# An antibody Fv against a bacterial 1,4-alpha-glucan branching enzyme

The starting design is an antibody Fv that sits across several loops and strands of a bacterial 1,4-alpha-glucan branching enzyme, possibly just one domain of it. The structures, and every verdict on whether a change helps, hurts or preserves binding, come from computation rather than measurement.

Target: MSPRTHTTSNHEEIKKWAEERKAKPSKVKGTEQDGTSLLRLDFPGYTGENLETITWNEWFEIFDKNKLALLFQEETSEGKKSNFNKIIRKEH

Starting design: VH: QVQLVQSGAEVKKPGASVKVSCKASGYNFTKNIANWVRQAPGQGLEWMGEINPGQGDAYYDEKFQGRVTMTRDTSISTAYMELSRLRSDDTAVYYCARSPLDLPLILDYWGQGTTVTVSS VL: DIQMTQSPSFLSASVGDRVTITCRASQSINIFLAWYQQKPEKAPKRLIYKGSKLQSGVPSRFSGSGSGTEFTLTISSLQPEDFATYYCQQFWVDPATFGQGTKLEIK

Numbering runs sequentially along each chain, without an antibody scheme. CDR-H3 meets the target loop around Tyr46 and Asn50, while CDR-H2 covers target Phe84 and Lys86. The light chain gathers aromatic side chains around target Leu38 and reaches out to target Gln33 and Arg89.

## Target Leu38 and Phe84

The first candidate changes light Phe32 to Ile and light Trp92 to Glu, and predicted affinity stays about the same. Ile keeps the contacts with target Thr31 and Leu38, while Glu holds target Leu38 but loses Asn66. The Fv shifts, giving up light-chain contacts at target Gly30 and Gln33 as heavy Asp102 gains hydrogen bonds. These effects may cancel, and the starting design stays.

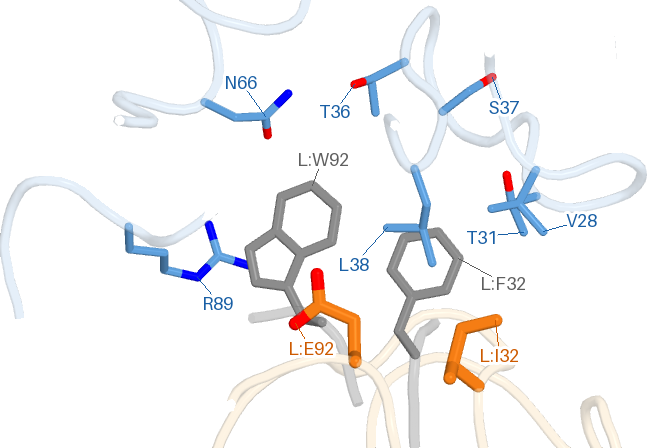
Light Phe32 to Ile and Trp92 to Glu near target Thr31, Leu38 and Asn66, with old side chains gray, new ones orange and target residues blue. In every panel, a dashed line is a polar contact in that particular model; the text follows the consensus of the predictions, so the two can differ.

Changing heavy Gln55 to Asn and heavy Asp57 to Glu also comes out about level in the prediction. The shorter Asn loses Gln's hydrogen bonds to the backbone of target Lys81 and Asn83. The longer Glu adds bonds to target Gln73, Ser82 and the Phe84 backbone. This looks like an even trade, and neither change is kept.

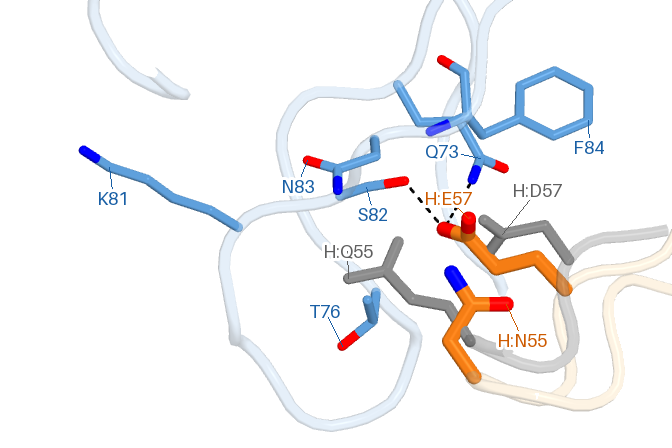
Heavy Gln55 to Asn and Asp57 to Glu, with target Gln73 and Lys81 through Phe84.

## Around target Tyr46

Heavy Lys31 to Asp with heavy Leu101 to Trp is predicted to strengthen binding. Lys hydrogen-bonds to the backbone of target Gly45, whereas Asp lies against target Tyr46 and Thr47 and bonds to the latter's backbone. Trp keeps Leu's contact with target Tyr46 and extends to Phe43, plausibly burying more aromatic surface. Either change could be responsible, and both are carried forward.

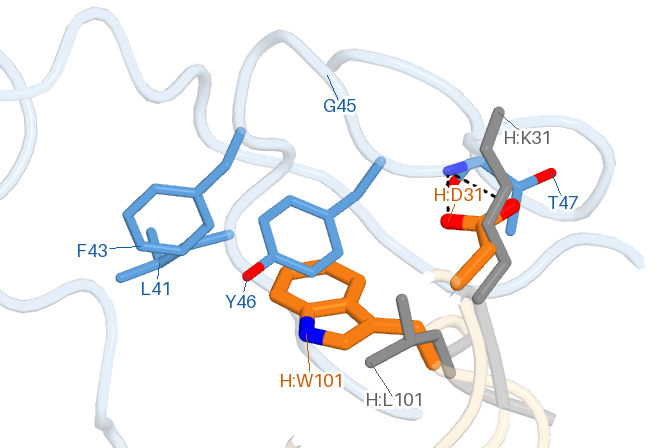
Heavy Lys31 to Asp and Leu101 to Trp, with target Phe43, Gly45, Tyr46 and Thr47.

With heavy Gly54 to Phe and heavy Tyr59 to Val, predicted affinity falls below that of the best design so far. Phe settles against target Gly45 and Tyr46, where Gly offers very little. However, Tyr spans target Leu71, Phe84 and Lys86, and Val reaches only Phe84. Losing that broad ring may outweigh any gain, and the pair is dropped.

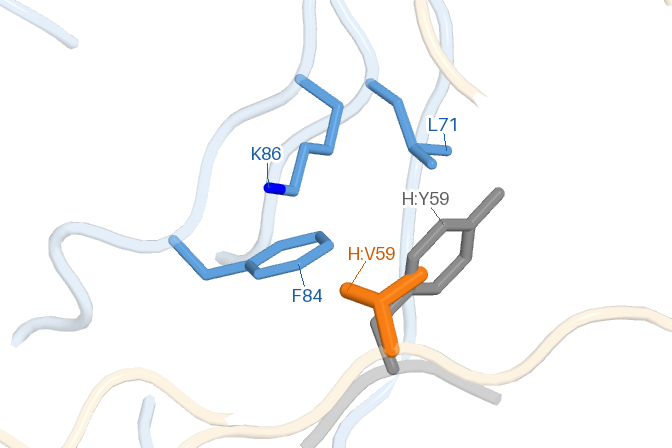
Heavy Tyr59 to Val beside target Leu71, Phe84 and Lys86.

Heavy Gly54 to Lys, made alone, comes out ahead in the prediction and is kept. Lys lies along target Tyr46 and hydrogen-bonds to the Gly45 backbone, a job that suits a long hydrocarbon stem ending in an amine. Nearby, heavy Trp101 gains contact with target Thr47, while heavy Asp31 loses its hydrogen bond there.

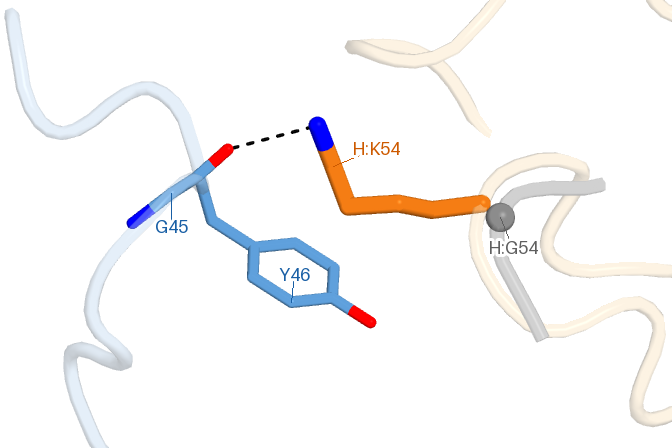
Heavy Gly54 to Lys beside target Gly45 and Tyr46.

## CDR-L1 and target Arg89

Light Gln27 to Gly is predicted to improve binding, and it joins the best design so far. Gln's hydrogen bond to target Arg89 disappears, leaving only a glancing contact, while light Val93 comes to rest against that arginine. The contacts do not clearly explain the gain, though Gly may let the neighbouring loops settle better.

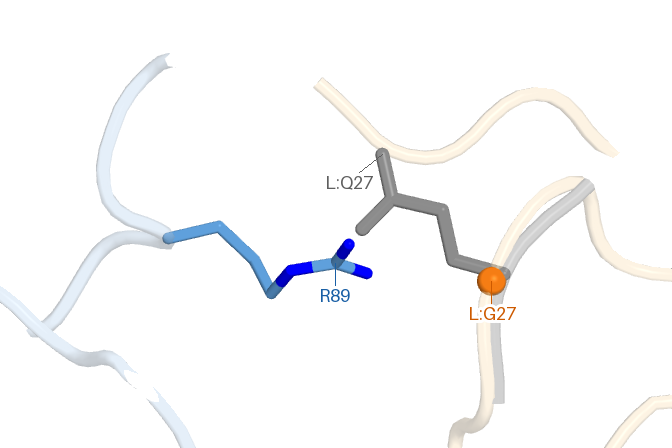
Light Gln27 to Gly beside target Arg89.

## CDR-H3 and CDR-H2

When heavy Asp102 changes to Leu, predicted affinity falls sharply. Asp hydrogen-bonds to target Asn50 and to the backbone of Glu49 and Asn50. Leu keeps contact with target Leu51 and bonds to Arg40 through its own backbone, but its side chain cannot accept hydrogen bonds. This loop appears to need a polar partner, so Asp stays.

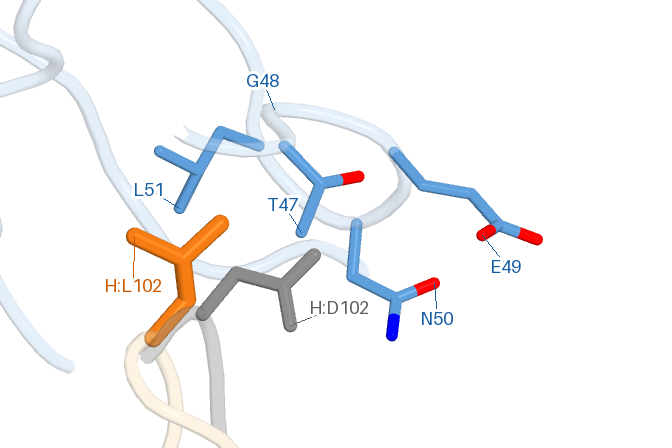
Heavy Asp102 to Leu against the target loop from Thr47 to Leu51.

Heavy Asp57 to Tyr comes out behind in the prediction and is discarded. Tyr retains the contact with target Phe84, reaches Ser2 and hydrogen-bonds to Gln73, while heavy Gln55 loses contact with target Ser82. The cause is unclear from these contacts, but a larger footprint evidently does not ensure a better prediction.

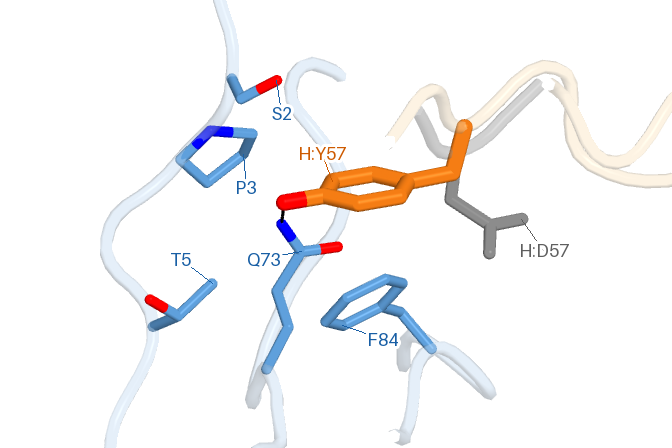
Heavy Asp57 to Tyr, with target Ser2, Gln73 and Phe84.

Changing heavy Lys54 to Asn and heavy Gln55 to Thr is predicted to weaken binding greatly. Asn still meets target Tyr46 and Thr just grazes it, but the hydrogen bonds to the backbone of target Gly45, Lys81 and Asn83 all vanish. CDR-H3 also loses contacts at target Thr47, Glu49 and Asn50. Shortening both neighbours may loosen this whole region, and neither change is kept.

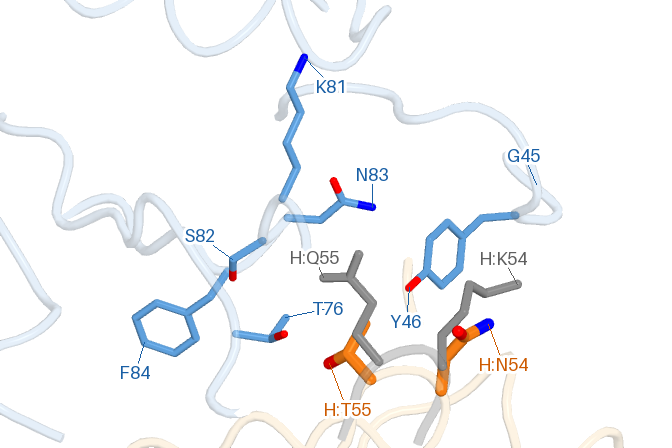
Heavy Lys54 to Asn and Gln55 to Thr, with target Gly45, Tyr46, Lys81 and Asn83.

With heavy Glu50 to Met, predicted affinity decreases. Met replaces a salt bridge to target Lys86 with nonpolar contact against Phe84 and Lys86. Light Asp94 picks up a salt bridge to that lysine, apparently without making up the loss, so Glu remains.

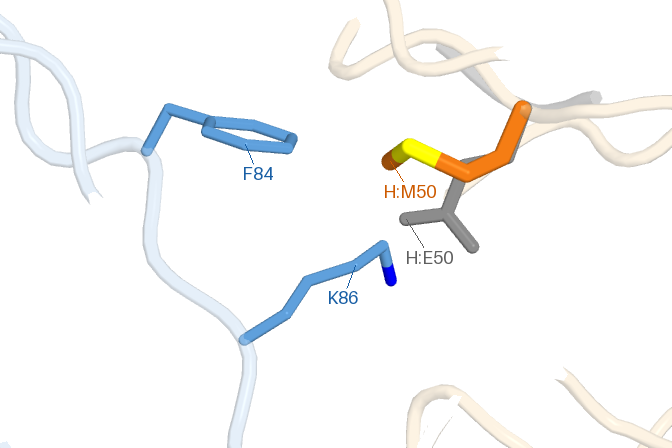
Heavy Glu50 to Met beside target Phe84 and Lys86.

Heavy Trp101 to Phe is predicted to impair binding. The smaller ring still meets target Phe43 and Tyr46 but misses Thr47. Heavy Asp31 also loses target Thr47, and heavy Asp102 loses its bond to the target Glu49 backbone. Trp stays, its larger ring probably helping to seat the surrounding residues.

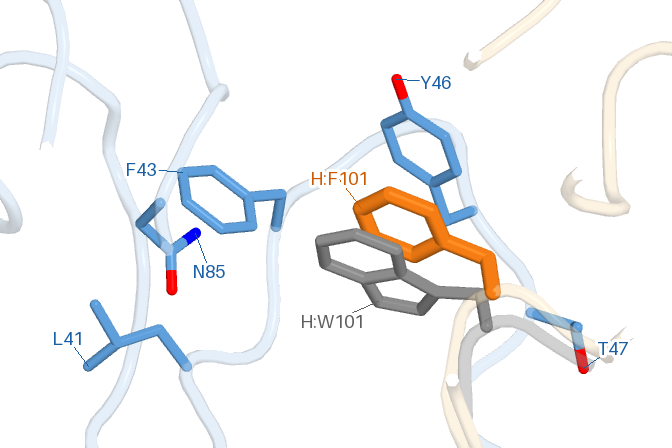
Heavy Trp101 to Phe, with target Phe43, Tyr46 and Thr47.

## The light-chain aromatics and the CDR-H2 tip

The next candidate changes heavy Gln55 to Asn and light Trp92 to Phe, and predicted affinity rises. Asn leaves target Lys81 through Asn83 and hydrogen-bonds to Tyr46, which it does not do in its earlier pairing. Phe keeps Trp's contacts with target Thr36, Leu38 and Asn66, but not Leu68. Elsewhere, the light Ser28 backbone bonds to target Arg89 and light Asn30 meets target Thr36, while heavy Trp101 and light Val93 lose target Phe43 and Arg89, respectively. Both changes are carried forward, and the credit cannot be divided.

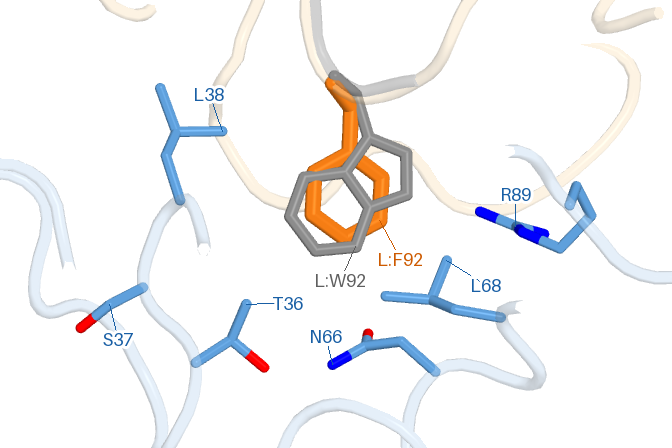
Light Trp92 to Phe, with target Thr36, Leu38, Asn66 and Leu68.

Light Phe32 to Pro comes out far behind in the prediction. Phe covers target Thr31, Ser37 and Leu38, whereas Pro reaches only Leu38. Hydrogen bonds from light Asn30 and heavy Asn55 go too, although light Lys50 and Asp94 gain others. Since Ile is tolerated here in an earlier pair, Pro's short reach or constrained backbone may matter more than the lost aromatic ring. Phe stays.

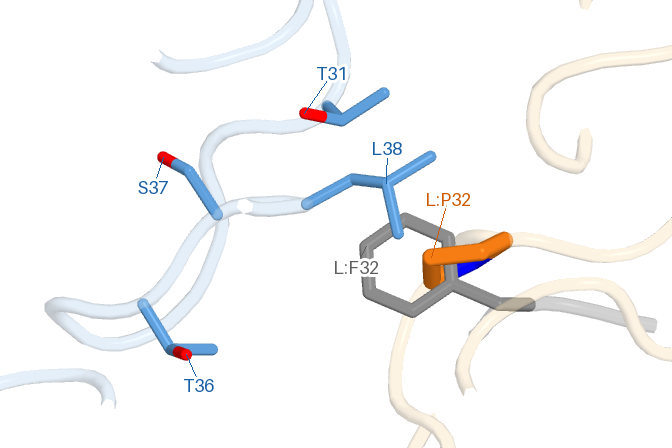
Light Phe32 to Pro, with target Thr31, Ser37 and Leu38.

Heavy Asn55 to Met with light Lys50 to Thr is predicted to weaken binding. Met gives up the hydrogen bond to target Tyr46 and only brushes the surface, while Thr loses Lys's bond to the target Gly30 backbone. Heavy Trp101 regains target Phe43, but either lost bond could outweigh that. The pair is dropped.

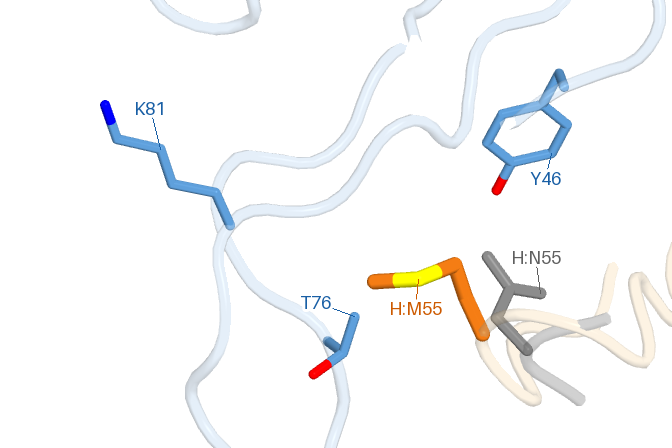
Heavy Asn55 to Met, with target Tyr46, Thr76 and Lys81.

When light Phe91 changes to Leu, predicted affinity decreases steeply. Phe rests against target Leu38, which the new side chain hardly reaches. Light Asn30 and Phe32 also lose target Thr36 and Ser37, respectively, suggesting that the ring supports CDR-L1 as well. Phe is retained.

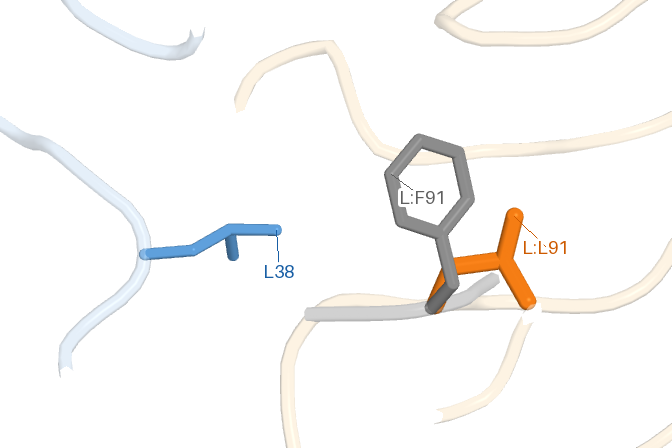
Light Phe91 to Leu beside target Leu38.

## CDR-H3 beside target Asn50

Heavy Leu103 to Thr leaves predicted affinity essentially unchanged. Leu lies against target Asn50, while Thr only skims Val28, Arg40 and Asn50. That contact seems to contribute little, and the change is not adopted.

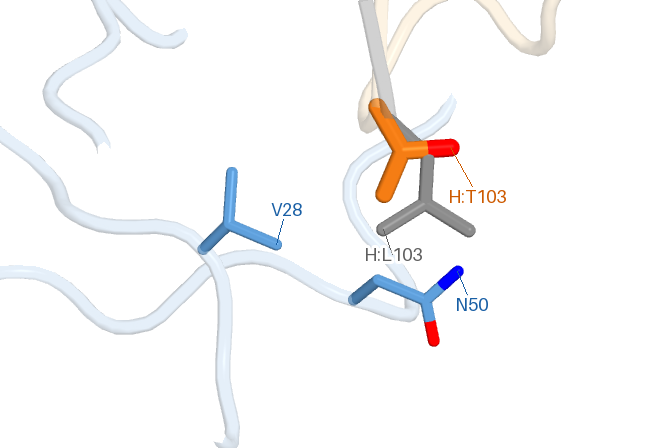
Heavy Leu103 to Thr, with target Val28 and Asn50.

## The whole interface

The best design overall carries heavy Lys31 to Asp, Gly54 to Lys, Gln55 to Asn and Leu101 to Trp, plus light Gln27 to Gly and Trp92 to Phe. It comes out far ahead of the start in the prediction, with a confidently modelled interface.

Final design: VH: QVQLVQSGAEVKKPGASVKVSCKASGYNFTDNIANWVRQAPGQGLEWMGEINPKNGDAYYDEKFQGRVTMTRDTSISTAYMELSRLRSDDTAVYYCARSPWDLPLILDYWGQGTTVTVSS VL: DIQMTQSPSFLSASVGDRVTITCRASGSINIFLAWYQQKPEKAPKRLIYKGSKLQSGVPSRFSGSGSGTEFTLTISSLQPEDFATYYCQQFFVDPATFGQGTKLEIK

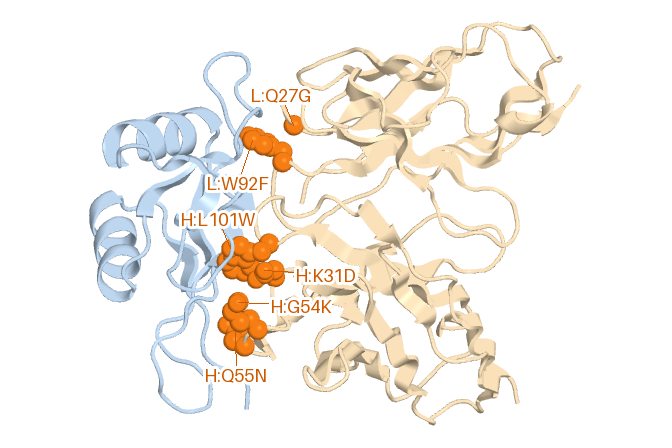
The final complex, with the target pale blue, the binder pale orange and side chains that differ from the start as orange spheres.

Along the target loop from Gly45 to Asn50, the predictions favor a large aromatic ring flanked by side chains that hydrogen-bond to the target backbone: heavy Trp101, with heavy Asp102 and Lys54. Heavy Asp31 and Asn55 fit here too, though they are tested only in pairs. At target Lys86, the predictions favor the negative charge of heavy Glu50, probably supported by the ring of heavy Tyr59. Around target Leu38, they favor hydrophobic cover from light Phe91 and Phe32, with more freedom at light position 92. Gly is preferred to Gln at light position 27.

The changes to avoid, as modelled, are Leu at heavy 102, Pro at light 32, smaller side chains at light 91 or heavy 101, neutral Met at heavy 50, bulky Tyr at heavy 57, and shortening heavy 54 and 55 together.